The target is glutamyl-tRNA reductase from Enterobacteriaceae.

Target sequence: MTLLALGINHKTAPVALRERVTFSPETLDKALESLLAQPMVQGGVVLSTCNRTELYLSVEEQDNLQEALIRWLCNYHGLNEEDLRKSLYWHQDNDAVSHLMRVASGLDSLVLGEPQILGQVKKAFADSSRGHLNVSELERMFQKSFSVAKRVRTETDIGASAVSVAFAACTLARQIFESLSSVTVFTGRRR

Starting nanobody, numbered sequentially rather than by an antibody scheme: QVQLQESGGGLVQAGGSLRLSCTTSGFTFSEAALSWFRQAPGEEREFVGRIGVSGGRTRYADSVKGRFTISRDNAKNTFYLQMNSLKTEDTAVYYCAAAILGEPGRYWGQGTQVTVSS

The predicted pose of the binder on its target:
């Protein structure tokens, strides 16, 4: 079981591409049904805002995983594959958790200033979980990220620099991921 | 061209058993997630169960857990639905479906009728 975060944002993609990759509230349930039908996908959360579209997935390891997900996105939205590849970023396991925590804390968008992003991440998790998602690893990742995001925002209010706060968030993210990996490994090896 | 063909449907008494088969062609069988759905008259298609690409990981609707078992035979490009302890509410047209790696939609069979009498 592998955790994956992939997406595009204001920094990596032009507005035209970001608009075409958007998952609207009206189509979210159908999009999740299609995504969760993918052979390697066990669970997923879709975060789609005007500044970013991101998928947070629990997947079975597979050789052509990235190619399959790129193809799915392109086929779903009718996109040019080369254009999408230029703009997509990929984070796996610990890096995926760290990315989510930076996004939820508002630290991945300091230039853009996404002041409501924690609320949007919470809403994306709630919407994607309603009748569709039941992978405990994703649930734990998101719940821990909410806790970390609140902590980061509090520490920023007491005068910490954005760089110091980002480093602390990444450190906490690593510790949380190691705990999640220990639970998964413990379940598989009886310790 | 992608093809899925269900077979094995029929009439069975409540409490009985039935085994459905889905024979496939036109895609790489080992790279697809395979599912069973069912649809009673006037209702929407309902998920029944899924078997993933590894062949050992299955998922079932709560209404059929413990009674239905999905399996696949990669050598025959065929997958199965073993239905035990059948109930009258299991009466429906059963469809097999394939979700192919990287494609957003599913491919569907034509369906096979299962009727459970009391």
């Amino acid at each position: 079981m592998t955790l994956l975060a992939l997406g595009i944002n204001h920094k990596t993609a032009p507005v035209a591409l970001r608009e075409r990759v958007t998952f609207s509230p009206e189509t979210l349930d159908k999009a999740l049904e299609s995504l969760l039908a993918q052979p390697m996908v066990q669970g997923g959360v879709v975060l789609s805002t005007c500044n970013r579209t991101e998928l947070y997935l629990s997947v079975e390891e597979q050789d052509n995983l990235q190619e399959a997900l790129i193809r799915w996105l392109c086929n779903y939205h009718g996109l040019n594959e080369e254009d999408l590849r230029k703009s997509l970023y990929w984070h796996q396991d610990n890096d995926a958790v760290s990315h989510l925590m930076r996004v939820a804390s508002g630290l991945d968008s300091l230039v853009l200033g996404e002041p409501q992003i924690l609320g949007q991440v919470k809403k994306a998790f709630a919407d994607s979980s309603r009748g569709h998602l039941n992978v405990s690893e994703l649930e734990r990742m998101f719940q821990k990220s909410f806790s970390v995001a609140k902590r980061v925002r509090t520490e920023t209010d007491i005068g910490a620099s954005a760089v110091s706060v980002a480093f602390a968030a990444c450190t906490l993210a690593r510790q949380i991921f190691e705990s999640l990996s220990s639970v998964t490994v413990f379940t598989g090896r009886r310790r | 061209q992608v093809q899925l063909q269900e077979s094995g449907g029929g009439l069975v008494q409540a409490g009985g058993s039935l085994r459905l088969s889905c024979t496939t062609s036109g895609f790489t069988f080992s790279e697809a997630a395979l599912s069973w759905f069912r649809q009673a008259p006037g209702e929407e298609r309902e998920f029944v169960g899924r078997i993933g690409v590894s062949g050992g990981r299955t998922r079932y609707a709560d209404s059929v857990k413990g009674r239905f078992t999905i399996s696949r035979d990669n050598a025959k490009n065929t997958f199965y639905l073993q239905m035990n302890s059948l109930k009258t509410e299991d009466t429906a047209v059963y469809y097999c479906a394939a979700a192919i790696l990287g494609e957003p939609g599913r491919y569907w069979g034509q369906g096979t009728q299962v009727t459970v009498s009391s």

All structures and binding outcomes here are computed predictions, not measurements.

## Step 1: G102F

Assume G102F is introduced into the binder. Is binding predicted to drop?

Result: Yes, it is predicted to drop sharply. In the binder's CDR3 loop, the backbone of G102 hydrogen-bonds to target Q38, W72 and N75. With phenylalanine there, no reliable complex emerges, perhaps because this close approach leaves no room for a ring. The starting sequence remains the working design.

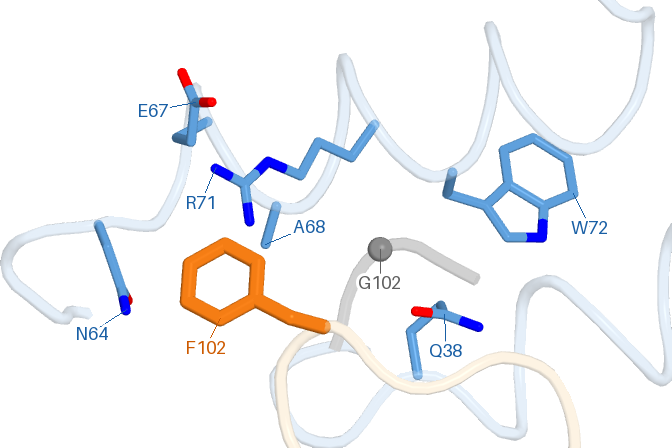
G102F near target Q38, N64, E67, A68, R71 and W72, with the old side chain gray, the new one orange and target residues blue. The close-ups each come from a single predicted structure, whose polar contacts are dashed; the discussion ignores those that don't recur across predictions.

## Step 2: V53P and G102F

Does the variant with V53P and G102F outperform the working design?

Result: No, it is predicted to bind far worse. Binder V53, in CDR2, normally rests against target P39. Proline there does not rescue G102F, and the binder's placement is again uncertain.

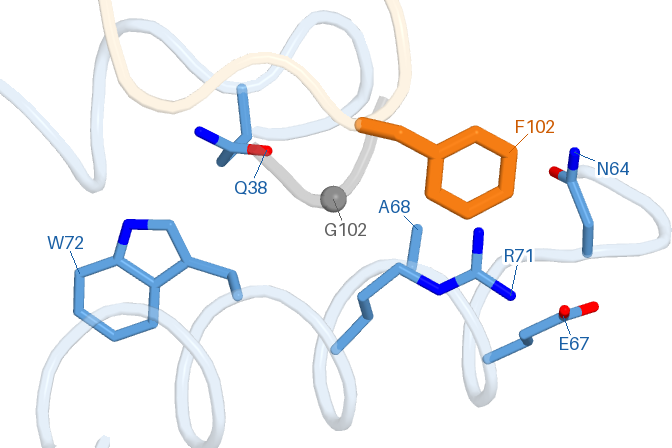
G102F among target Q38, N64, E67, A68, R71 and W72.

## Step 3: A99L

Say A99L is built into the binder. Gain, loss, or no real change in binding?

Result: A large predicted loss. The methyl group of A99, in CDR3, sits against target A37. The leucine variant has no dependable binding mode, which suggests that the space is too tight for it.

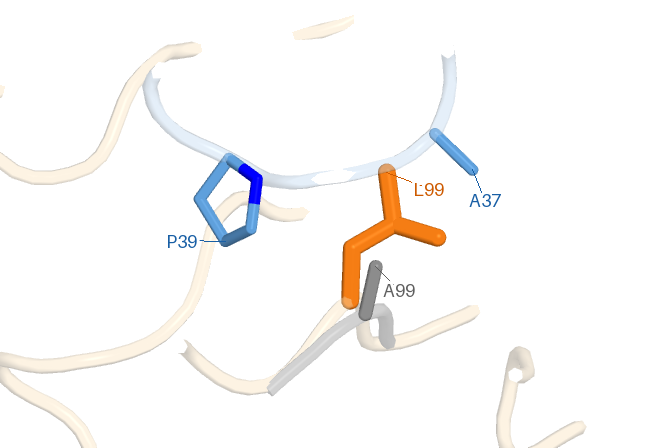
A99L beside target A37 and P39.

## Step 4: G102F and R106F

Is the effect of G102F with R106F on affinity positive, negative, or null?

Result: The predicted effect is strongly positive, and both mutations enter the working design. Binder position 102 trades its backbone hydrogen bonds for a ring lying against target N64, E67, A68 and R71. Position 106, also in CDR3, gives up a salt bridge to target E33 and covers the nonpolar L36 and A37.

The binder shifts as well. Its framework residue F47 meets target H132, R50 leans on target L36, and the V53 backbone bonds to target E60. Meanwhile R50 loses its bond to target P39, and L101 leaves target M40 and A68.

Since G102F alone fares badly, R106F makes the difference in this background, possibly by favoring a placement with room for F102. R106F is not tried alone.

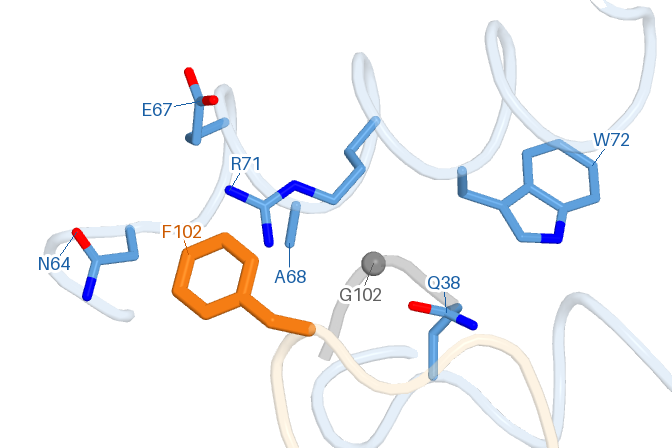
G102F with target Q38, N64, E67, A68, R71 and W72.

## Step 5: V53N and F106V

Do V53N and F106V together enhance binding to the target?

Result: No, they greatly reduce predicted binding. Binder V53 touches target P39 and F106 covers target L36 and A37, whereas the variant cannot be placed reliably. Both mutations plausibly weaken nonpolar packing, but their effects cannot be separated.

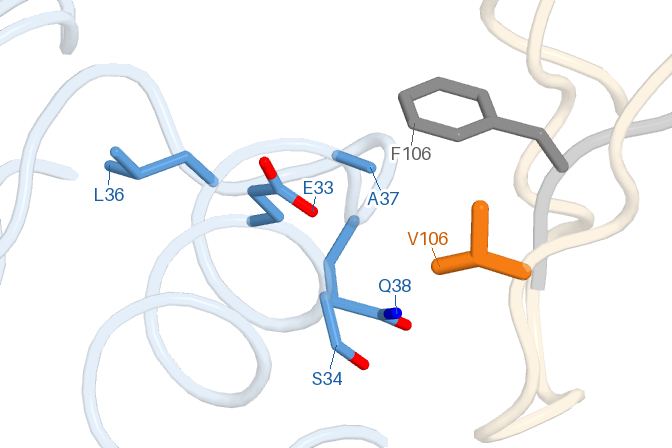
F106V near target E33, S34, L36, A37 and Q38.

## Step 6: A33I and E103L

Suppose A33I and E103L are introduced. Is binding predicted to fall?

Result: Yes, a steep fall is predicted. Binder A33, in CDR1, lies against target P39, while E103 in CDR3 only grazes target Q38. The variant yields no convincing complex. Isoleucine may crowd the proline, though either mutation could be responsible.

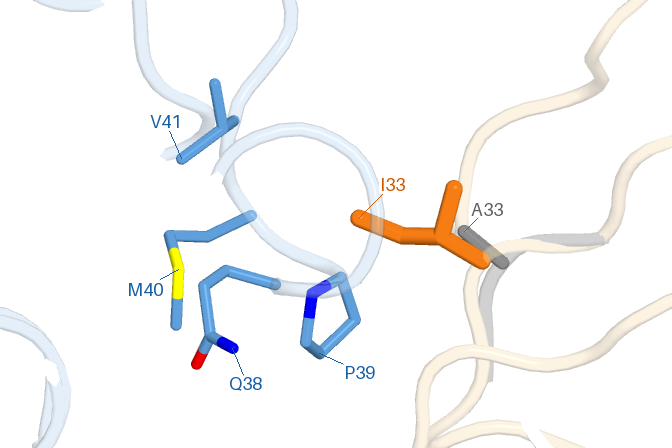
A33I overlaid on the earlier design's pose, with target Q38, P39, M40 and V41.

## Step 7: R50A and V53Y

Does a binder carrying R50A and V53Y outperform the working design?

Result: No, its computed binding is much weaker, and its position is unresolved. Binder R50, in CDR2, hydrogen-bonds to the backbone of target L36 and Q38, which an alanine side chain cannot do. Tyrosine may also be too large for the place V53 occupies beside target P39.

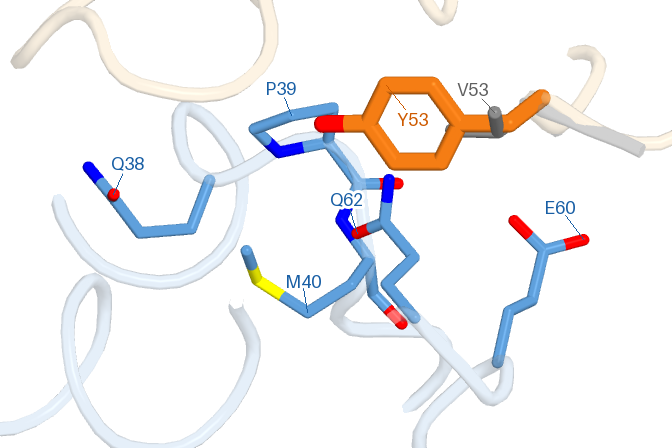
V53Y overlaid on the earlier design's pose, with target Q38, P39, M40, E60 and Q62.

## Step 8: R50F

Say R50F is made on its own. Gain, loss, or no real change?

Result: A large loss in modelled binding, with no trustworthy structure for the complex. Phenylalanine could in principle pack against target L36 as arginine does, but it cannot donate hydrogen bonds to the target backbone. Bulk alone seems insufficient.

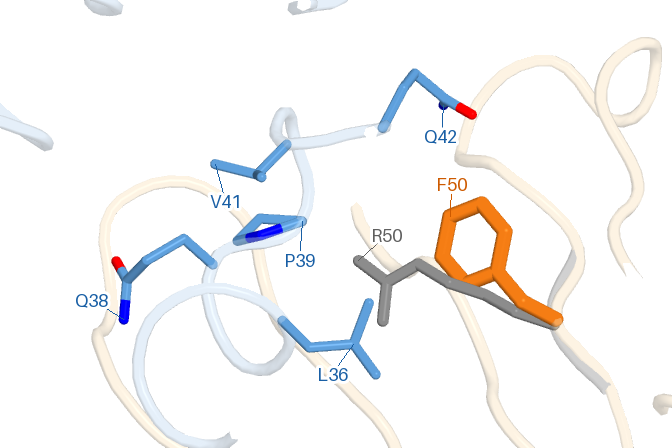
R50F overlaid on the earlier design's pose, with target L36, Q38, P39, V41 and Q42.

## Step 9: G52D

Is the effect of G52D on affinity positive, negative, or null?

Result: Roughly null in the prediction, so the mutation is not kept. Binder G52, in CDR2, makes only slight contact with target Q42 and E60. Aspartate adds a hydrogen bond to Q42, while binder S54 gains one to E60 and binder R59 settles against Q42. However, the new negative charge sits near that of E60, and repulsion may cancel the gains.

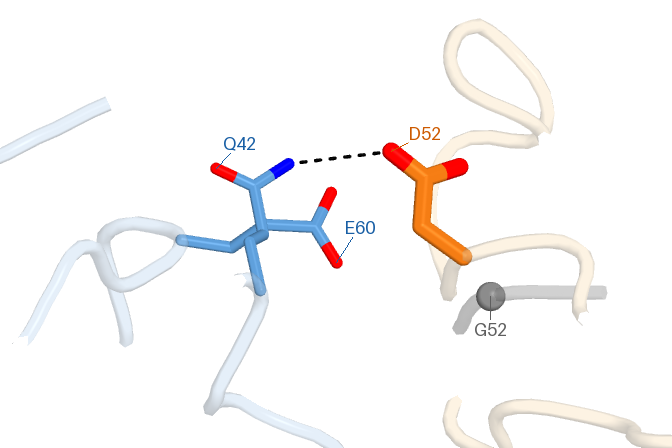
G52D beside target Q42 and E60.

## Step 10: V53H and I100E

Does the variant with V53H and I100E enhance binding?

Result: No, binding is expected to be far weaker, and no clear docking arrangement appears. Histidine replaces the compact valine against target P39. Glutamate puts a charge in CDR3 where I100 brushes the nonpolar target residues A37 and P39. Either could be a poor match for this surface.

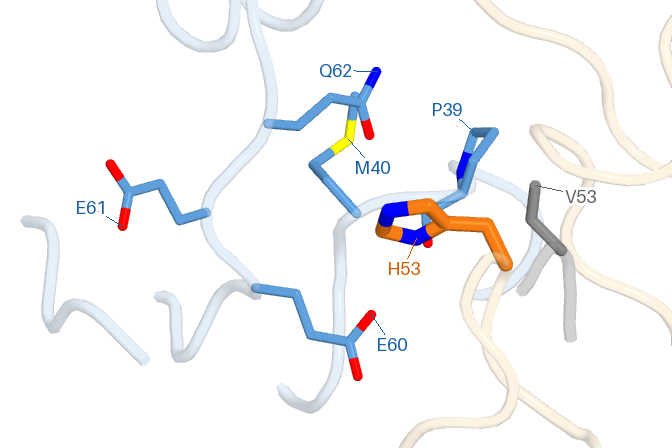
V53H near target P39, M40, E60, E61 and Q62.

## Step 11: R50V

Assume R50V is introduced. Is binding predicted to drop?

Result: Yes, it is predicted to drop a long way, leaving the binder's placement in doubt. Valine is short and nonpolar, so it probably cannot replace the arginine's hold on the backbone of target L36 and Q38.

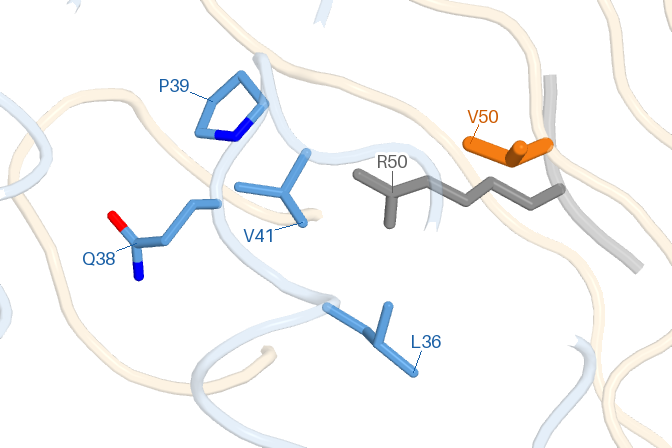
R50V with target L36, Q38, P39 and V41.

## Step 12: G52Q and G105Y

Does the variant with G52Q and G105Y bind better than the working design?

Result: No, it is predicted to underperform badly and has no reliable bound structure. Binder G52 skims target Q42 and E60, and G105 in CDR3 skims target A37. Larger residues might crowd the interface or reshape the loops. Position 52 tolerates aspartate, but that does not show which mutation is at fault here.

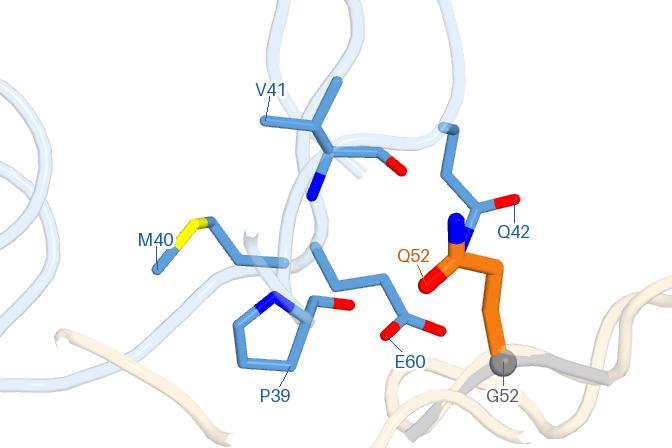
G52Q overlaid on the earlier design's pose, with target P39, M40, V41, Q42 and E60.

## Step 13: F106M

Say F106M is engineered into the binder. Gain, loss, or no real change?

Result: A large predicted loss. Methionine is still hydrophobic, yet the variant finds no well-defined seat on the target. The patch at target L36 and A37 may need the broad, rigid face of a ring.

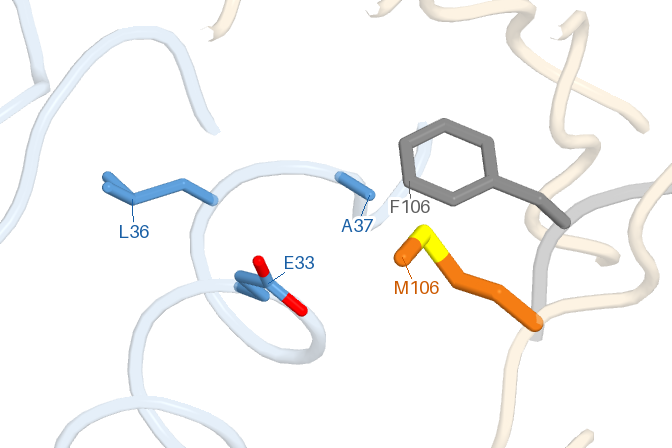
F106M beside target E33, L36 and A37.

## Step 14: V53S and R59L

Is the effect of V53S with R59L on affinity positive, negative, or null?

Result: The computed effect is strongly negative. Binder S53 keeps the backbone bond to target E60 and adds hydrogen bonds to E60 and Q62, but loses the packing on target P39. Binder R59, in CDR2, bonds to the backbone of target Q42 and H132 and touches V135, whereas leucine only rests on Q42.

Elsewhere, binder R50 regains its bond to target P39 and L101 meets target N64. The lost contacts appear to matter more than the new ones, although neither mutation is isolated.

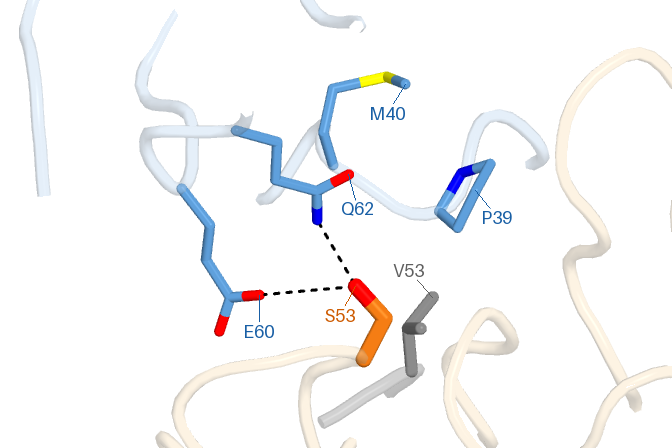
V53S near target P39, M40, E60 and Q62.

## Step 15: F106G

Does F106G enhance binding to the target?

Result: No, it severely reduces predicted binding, and the complex becomes uncertain. Glycine leaves no side chain to cover target L36 and A37. Together with the methionine result, this suggests that the ring is an anchor.

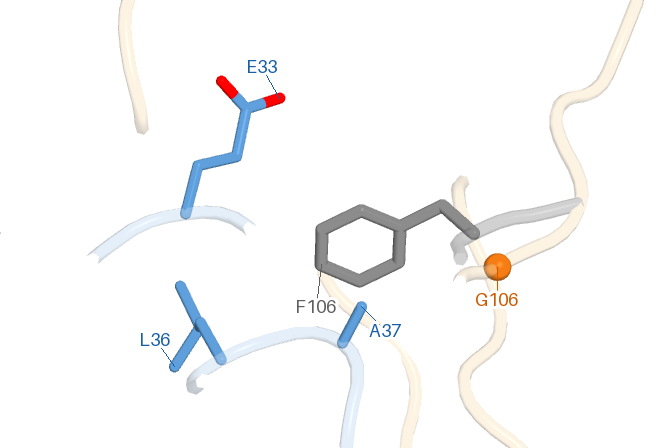
F106G overlaid on the earlier design's pose, with target E33, L36 and A37.

## Step 16: R50L

Suppose R50L is introduced. Is binding predicted to fall?

Result: Yes, a large fall is predicted, with no credible binding mode. Like alanine, phenylalanine and valine, leucine has no side-chain donor for the backbone of target L36 and Q38. That shared lack is a likely reason all these variants fare poorly.

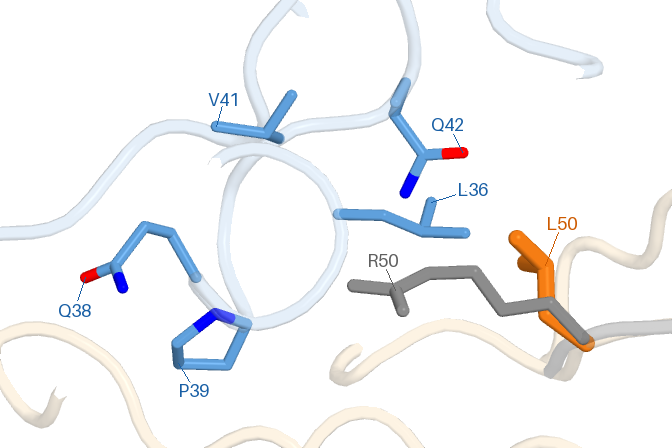
R50L overlaid on the earlier design's pose, with target L36, Q38, P39, V41 and Q42.

## Step 17: S54R

Does the S54R variant outperform the working design?

Result: Yes, it is predicted to bind better, and S54R joins the working design. Binder S54, in CDR2, bonds through its backbone to target E60, while arginine instead bonds to the backbone of target E61. Binder R57 also gains contact with target V135, and R59 loses its bond to target Q42. A long, positive side chain plausibly suits this acidic stretch, though no salt bridge to it is seen.

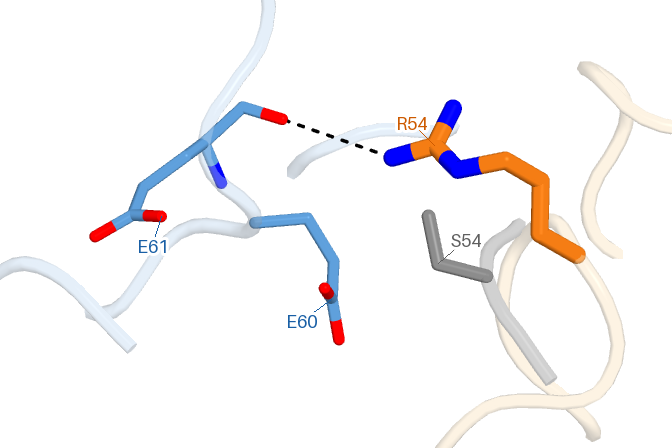
S54R beside target E60 and E61.

## Step 18: R59N and P104S

Say R59N and P104S are built in. Gain, loss, or no real change?

Result: No real change is predicted, and neither mutation is kept. Binder R59 bonds to the backbone of target H132 and lies against V135, while asparagine hardly reaches H132. In CDR3, the P104 backbone bond to target S34 gives way to light contact with S34 and Q38. Binder R50 also loses its bond to target L36. The contacts do not explain why these losses cost so little.

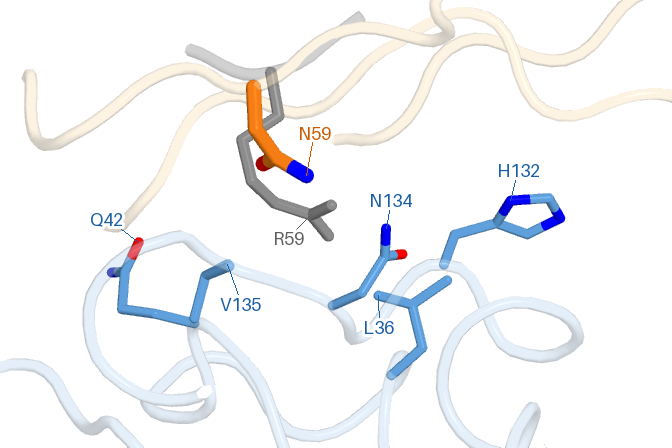
R59N near target L36, Q42, H132, N134 and V135.

## Which design comes out best?

The working design from step 17 carries S54R, G102F and R106F, and is predicted to bind far better than the start, with a confidently modelled interface.

Final sequence: QVQLQESGGGLVQAGGSLRLSCTTSGFTFSEAALSWFRQAPGEEREFVGRIGVRGGRTRYADSVKGRFTISRDNAKNTFYLQMNSLKTEDTAVYYCAAAILFEPGFYWGQGTQVTVSS

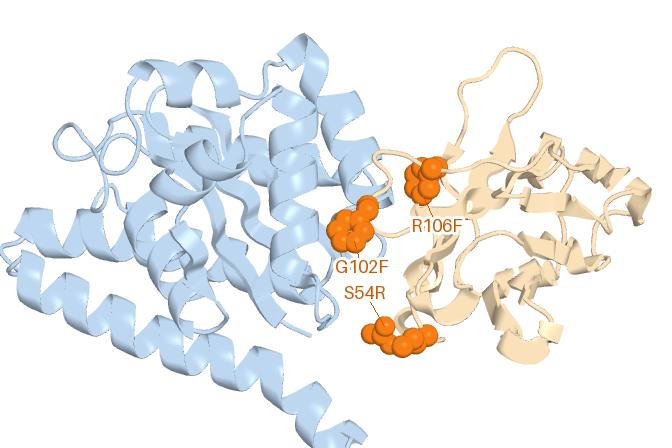
The whole final complex, with the target pale blue, the binder pale orange and side chains that differ from the start as orange spheres.

## What does this target want from a binder?

The predictions favor a binder that grips target residues 36 to 41 through both nonpolar packing and hydrogen bonds to the backbone. Arginine at binder position 50 supplies the bonds, phenylalanine at 106 covers target L36 and A37, and the compact binder residues A33, V53 and A99 fit around target P39. Phenylalanine at binder position 102 lies along the target helix bearing E67, A68 and R71, but is favored only alongside F106. Arginine at 54 adds a further predicted gain near target E60 and E61.

The predictions disfavor nonpolar replacements for binder R50, smaller or more flexible residues in place of F106, and leucine at 99. Every variant replacing V53 also fares badly, though always with a second mutation. Extra hydrogen bonds alone do not ensure better predicted binding, especially when they come with lost packing or a negative charge beside target E60.